# A minibinder against the TRUD domain of tRNA pseudouridine synthase D

The starting design is a 79-residue minibinder set against the TRUD domain of tRNA pseudouridine synthase D from Aeromonas hydrophila subsp. hydrophila. All structures and binding changes described here are computed, not measured.

Target sequence: GVPNYYGEQRFGRGGNNLEAAKAMFAGKRIKDRNKRSLYLSAARSMLFNAIVSARIEQGLAHQLLAGDCVMLKGSHSIFSEEGVTPELAARLASGDVQLTAPQWGRGRLASQGAAAEFEQSVLAPYHDWCDGLEKAGLDQDRRPLLL

Starting design: RPRRRLSREERREALRIFERYAGDPERAFNEGLFELYMYILENYGDEYTKQDFVDLLDDAEDLMFEFFERYERERRRNQ

The predicted pose of the binder on its target:
């Protein structure tokens, strides 16, 4: 499969929505509620892309981590298990389940253990963005890592 | 949780917008989708939570990809 990145359209021409999101989370007042919504969407999408890139760079695009949140093929049903079992690995290999990465928001991270630690480590530099997305009322969700 | 989808009216407007960019998917991705997002926010924004809006963006992108796949298929058949 190919990485399931959000494309340039989500970030505006030349990343303008993302640059505006950076300023917004740094404290710049954005009066236009519609622009705020677009900037929040851009930020959330960039954080997802960052985790996809990190997994690829570390050779984890096709490899389960203990605690990974997986999604059932053809649905949005998700679950995680503490460890990697041969049964779960076989389901990933057959395409019955897909690896996911978070779309950040309020609530409990659906991954656990090593997988959650990995995801949190990638997003650690973006603490202000994560806080901003939570305060805006967006919820934790998952998106498939690969197409 | 159930994901918010485009309403019938929003889908109709989305397709009208994408049709104006038929043959130019790059402009549809860069200008058409933005036009749709602003239409939704300006006309229905009070009805949607922030979470609803981000779900709608995903649905709109899926619809646009379907539109251009269908458009390209039909164009090839007519050549």
């Amino acid at each position: 499969g190919v990485p399931n990145y959000y494309g340039e359209q989500r970030f505006g021409r030349g990343g303008n929505n993302l640059e505006a999101a950076k300023a917004m989370f740094a404290g710049k007042r954005i009066k236009d509620r519609n622009k705020r919504s677009l900037y929040l969407s851009a930020a959330r999408s960039m954080l997802f892309n960052a985790i996809v890139s990190a997994r690829i760079e570390q050779g984890l695009a096709h490899q389960l981590l203990a605690g990974d949140c997986v999604m059932l093929k053809g649905s949005h049903s998700i679950f995680s298990e503490e460890g990697v079992t041969p049964e779960l690995a076989a389901r990933l290999a057959s395409g019955d389940v897909q690896l996911t990465a978070p779309q950040w928001g309020r609530g409990r991270l659906a991954s656990q253990g090593a997988a959650a630690e990995f995801e949190q480590s990638v997003l650690a530099p973006y603490h202000d963005w994560c806080d901003g997305l939570e305060k805006a009322g967006l919820d934790q969700d998952r998106r498939p890592l690969l197409l | 949780r159930p994901r918010r989808r485009l309403s019938r009216e929003e889908r109709r407007e989305a397709l009208r917008i994408f049709e104006r960019y038929a043959g130019d998917p790059e402009r549809a991705f860069n200008e058409g989708l933005f036009e749709l997002y602003m239409y939704i926010l300006e006309n229905y924004g009070d009805e949607y939570t922030k979470q609803d809006f981000v779900d709608l963006l995903d649905d709109a992108e899926d619809l646009m990809f379907e539109f251009f796949e269908r458009y390209e298929r039909e164009r090839r058949r007519n050549q």

On binder helix 2, F29, L33, Y37 and L41 lie against target Q9, N34 and L38. Helix 3 covers target S37, L38, L40, S41 and L138, and its D58 and E61 form salt bridges with target R10. The binder's loops add ion pairs, from R1 and R3 to target D141 and from D46 to target R33. Each round mutates the parent, meaning the best binder design so far.

## Ion pairs and helix 2

Round 1 introduces R3→D/E31→Q/D58→W/E61→R. In the parent, R3 contacts target H76 and D141, E31 grazes target R13, and D58 and E61 pair with target R10. With these mutations, the binder is predicted to bind less avidly. No reliable pose emerges. Disrupting the ion pairs is a plausible cause, although no single mutation can be blamed.

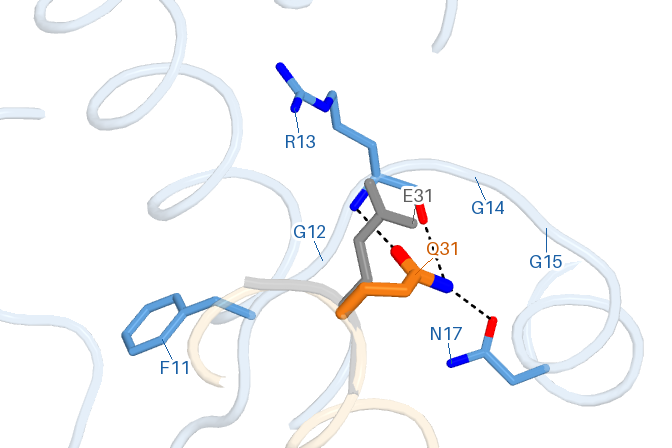
E31→Q near target G12, R13 and G14, with the old binder overlaid on the new pose (old side chain gray, new orange, target residues blue). Throughout, dashed lines are the polar contacts of just the one model drawn; the text counts only contacts that most of the models share.

Round 2 tests L41→E, replacing a helix 2 leucine that rests against target N34. The variant is expected to bind less strongly. Its placement is uncertain, but a carboxylate may be costly to desolvate at this packing site.

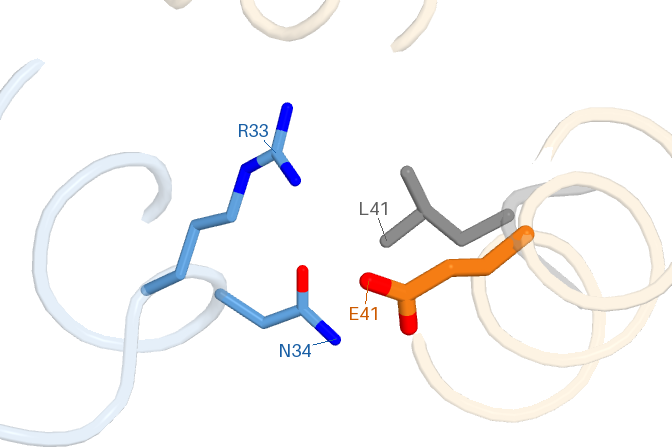
L41→E beside target R33 and N34, with the old binder overlaid on the new pose.

## The face of helix 3

Round 3 tests K50→L, at a lysine that touches target L40 and sits near the like charge of target R33. The mutation is predicted to make binding stronger, and it is carried forward. The leucine nestles among target S37, L40, A136 and L138, suggesting that it both relieves repulsion and fills a largely nonpolar patch.

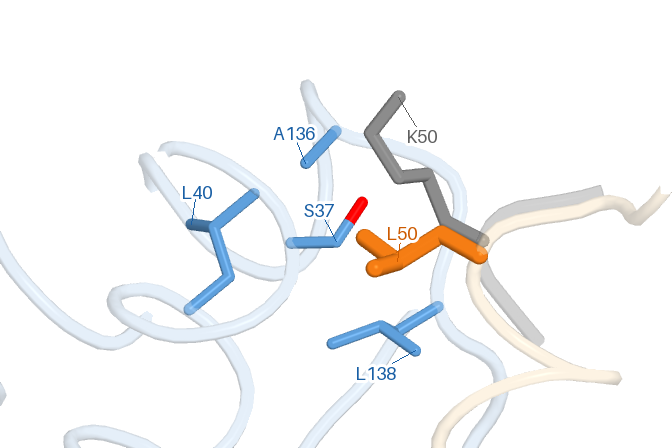
K50→L with target S37, L40, A136 and L138.

Round 4 introduces L57→D, where the leucine lies against target R10. The result is predicted to be a far poorer binder than the parent, and the complex cannot be modelled with confidence. Despite the nearby arginine, this site apparently calls for nonpolar packing over a short, charged side chain.

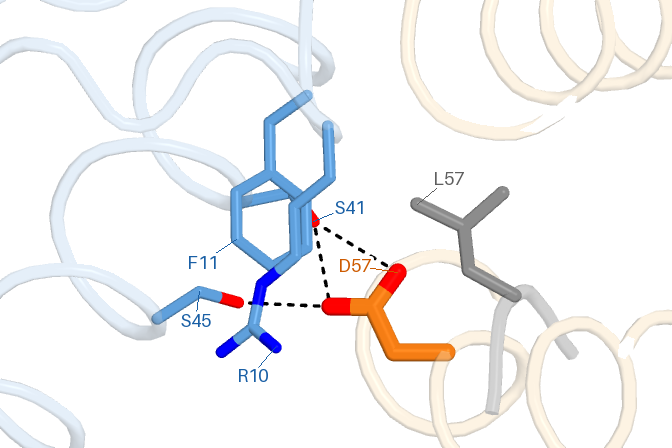
L57→D with target R10, F11, S41 and S45.

Round 5 combines Q51→D/V54→E/L57→F/D58→F. In the parent, Q51 hydrogen-bonds to the backbone of target D139, V54 touches target S41 and L138, L57 leans on target R10, and D58 engages target Y6, R10 and Q103. With these mutations, the binder's predicted hold loosens greatly. No dependable pose is found. Lost polar bonds and a charge at a packing position could both contribute.

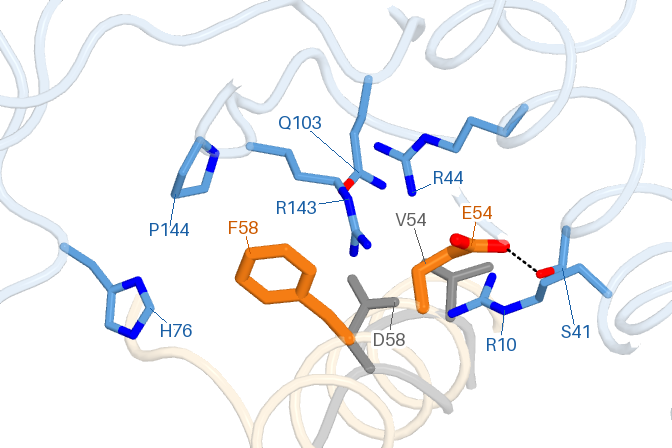
V54→E/D58→F with target R10, S41, R44, Q103 and R143.

Round 6 takes L57→F alone, again replacing the leucine against target R10. With it, the binder is expected to bind less avidly. The ring contacts target L38 and S41 instead, while binder F53 loses target S37 and binder F29 gains target G7. Together with round 4, this suggests that leucine's shape matters as well as its hydrophobicity.

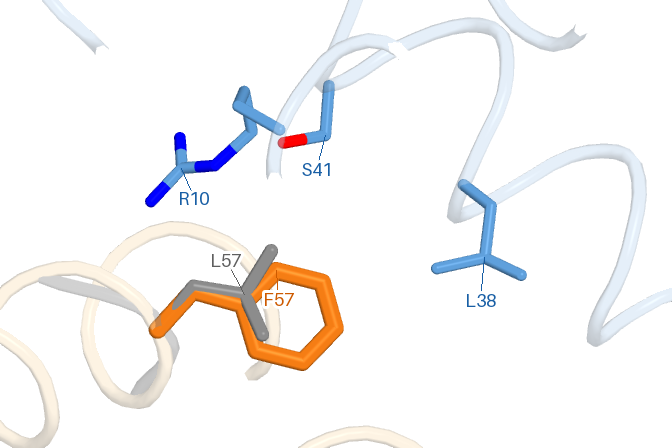
L57→F with target R10, L38 and S41.

## The N-terminal loop

Round 7 tests R3→N, at an arginine that packs and hydrogen-bonds with target H76 and pairs with target D141. The variant is predicted to bind less strongly. Asparagine keeps no stable contact, and binder R1 also loses its bridge to target D141. Arginine's reach and charge seem to anchor this loop.

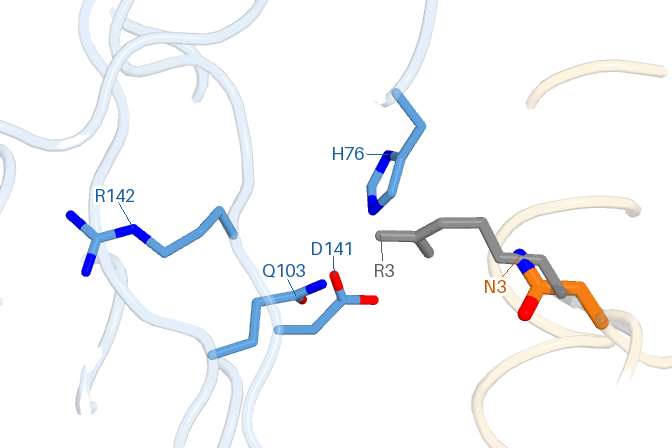
R3→N with target H76, Q103, D141 and R142.

## Helix 2 and positions outside the interface

Round 8 introduces E26→V/L41→A. Binder E26 has no lasting target contact, while L41 touches target N34. The pair is predicted to make binding weaker. V26 now reaches target R13, but A41 holds no contact, and binder V54 and D58 lose packing with target S41 and Y6, respectively. The binder may have shifted at the expense of helix 3.

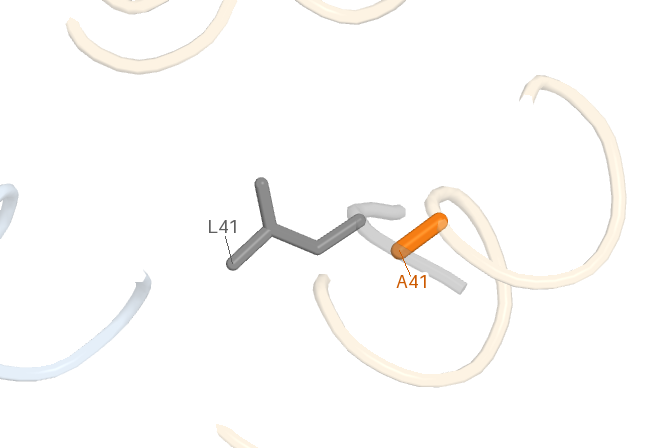
L41→A, with the old binder overlaid on the new pose and no target residue near enough to draw.

Round 9 combines M38→A/L41→A/F67→L/E72→L. Of the original residues, only L41 consistently touches the target, at N34. This is expected to be a far better binder than the parent, and all four mutations are carried forward. A41 makes a backbone hydrogen bond to target N34 and contacts target L38. Binder F34 settles onto target E8, Q9 and G12, although binder E61 loses its bridge to target R10. Smaller side chains may let helix 2 sit closer, but L41→A also appears in round 8 and cannot take the credit alone.

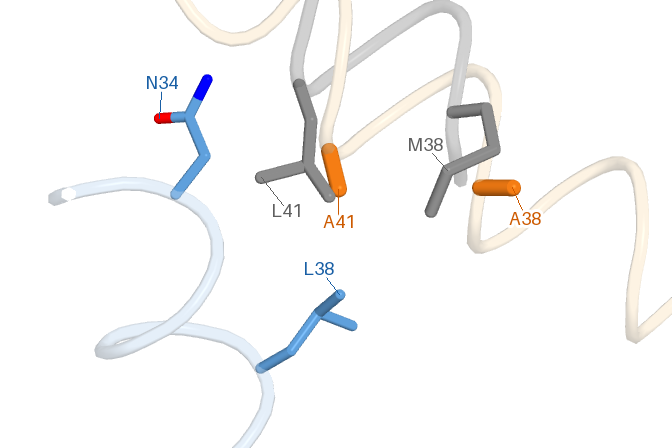
L41→A/M38→A with target N34 and L38.

Round 10 tests F34→Q, replacing a ring that spans target E8, Q9, G12 and R13. The binder's computed hold is essentially unchanged, and the parent is retained. Glutamine keeps only target Q9, while binder Y44 gains contact with target S37. The ring thus appears dispensable, perhaps because other contacts compensate.

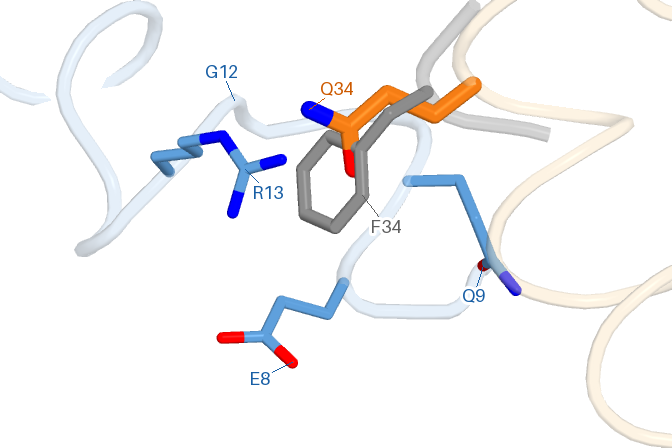
F34→Q with target E8, Q9, G12 and R13.

Round 11 introduces Y37→K/A41→F. Binder Y37 lies across target Q9 and R10, hydrogen-bonding to the latter, and A41 meets target N34 and L38. With this pair, the binder is predicted to bind much as before, so the parent stays. K37 hydrogen-bonds to target Q9 but brings positive charge near target R10, while F41 rests on target N34 and L38. Gains and losses may cancel.

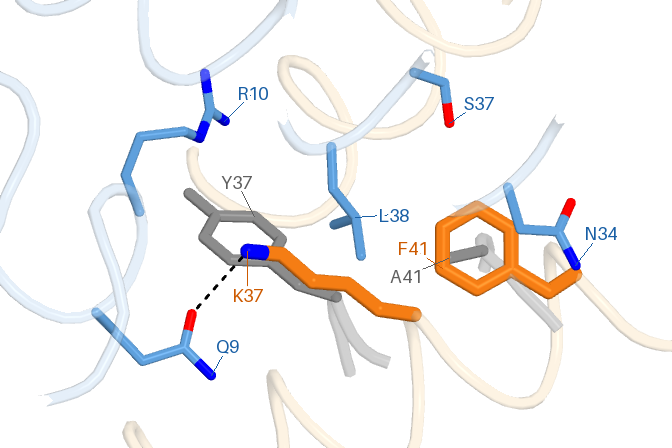
Y37→K/A41→F with target Q9, R10, N34, S37 and L38.

Round 12 combines N30→D/Y37→F/A38→M/L67→F. In the parent, N30 and Y37 hydrogen-bond to target Q9 and R10, respectively, while A38 and L67 lack stable target contacts. The variant is predicted to bind far less strongly. D30 pairs with target R13, F37 moves to target L38, and M38 brushes target N34. Binder F34 leaves target E8, Q9 and G12. Lost hydrogen bonds and restored bulk may together displace helix 2.

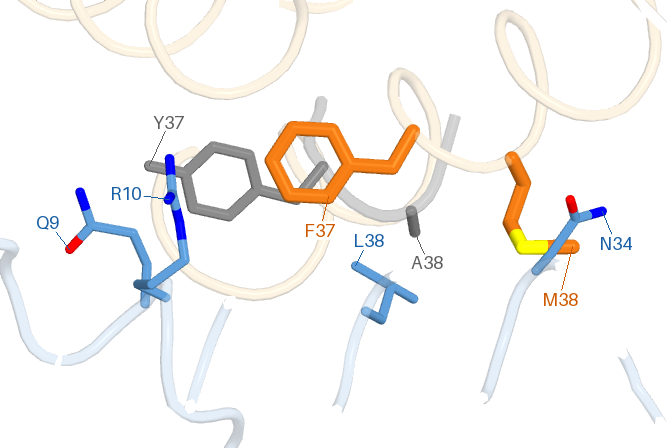
Y37→F/A38→M with target Q9, R10, N34 and L38.

Round 13 tests E10→A/F68→M, on helices 1 and 3, where neither residue consistently touches the target. The pair is expected to make binding stronger and is carried forward. Neither replacement gains a stable contact, so the contacts leave this improvement unexplained.

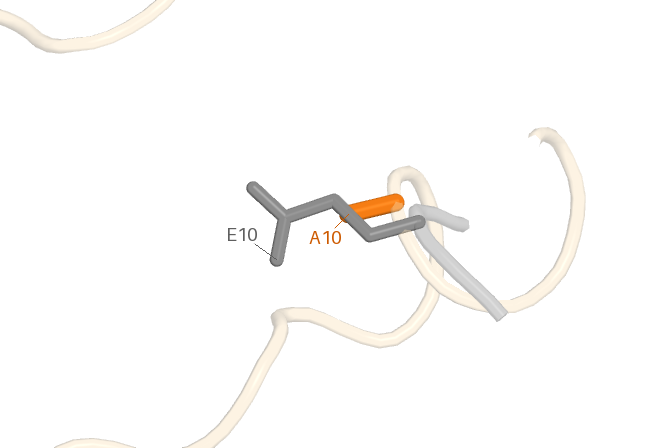
E10→A, with no target residue near enough to draw.

## Helices 2 and 3 together

Round 14 combines F34→V/Y37→L/A41→F/L50→D. In the parent, F34 and Y37 cover the region around target Q9, A41 meets target N34 and L38, and L50 fills the patch by target L40. The result is predicted to be a slightly poorer binder than the parent. V34 and L37 only skim the target, while F41 touches target N34 and L38. D50 gives up target S37, A136 and L138 but forms a salt bridge with target R36, which may soften the loss of packing.

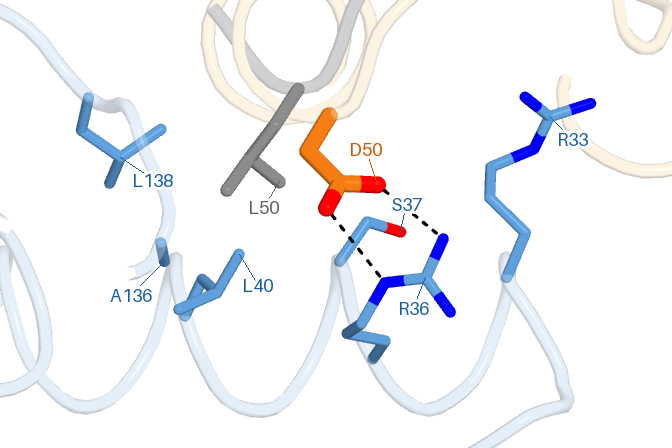
L50→D with target R33, R36, S37, L40, A136 and L138.

## The whole interface

The best design comes from round 13. It carries E10→A/M38→A/L41→A/K50→L/F67→L/F68→M/E72→L, has a confidently modelled interface, and is predicted to bind far more strongly than the start.

Final design: RPRRRLSREARREALRIFERYAGDPERAFNEGLFELYAYIAENYGDEYTLQDFVDLLDDAEDLMFELMERYLRERRRNQ

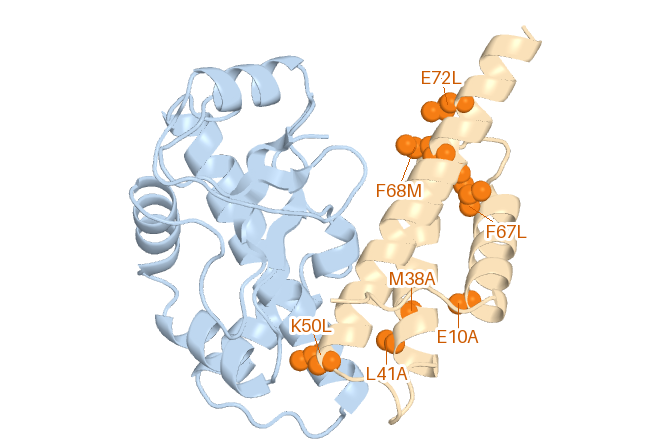
The final complex, with the target pale blue, the binder pale orange and side chains that differ from the start as orange spheres.

The predictions favor a nonpolar face on binder helix 3: leucine at 50 for the patch around target L40 and L138, leucine at 57 against target R10, and F53 and V54 between them. Complementary charges flank this face, with binder R3 meeting target D141, and binder D46 and D58 meeting target R33 and R10. Of these charged residues, only R3 is tested alone.

On helix 2, the favored design has N30 and Y37 hydrogen-bonding to target Q9 and R10, and alanines at 38 and 41, though this evidence comes from combined mutations. Glutamine at 34 is tolerated, as is lysine at 37 together with phenylalanine at 41. The predictions argue against acidic residues at binder positions 41 and 57, phenylalanine at 57, and a short neutral side chain in place of R3.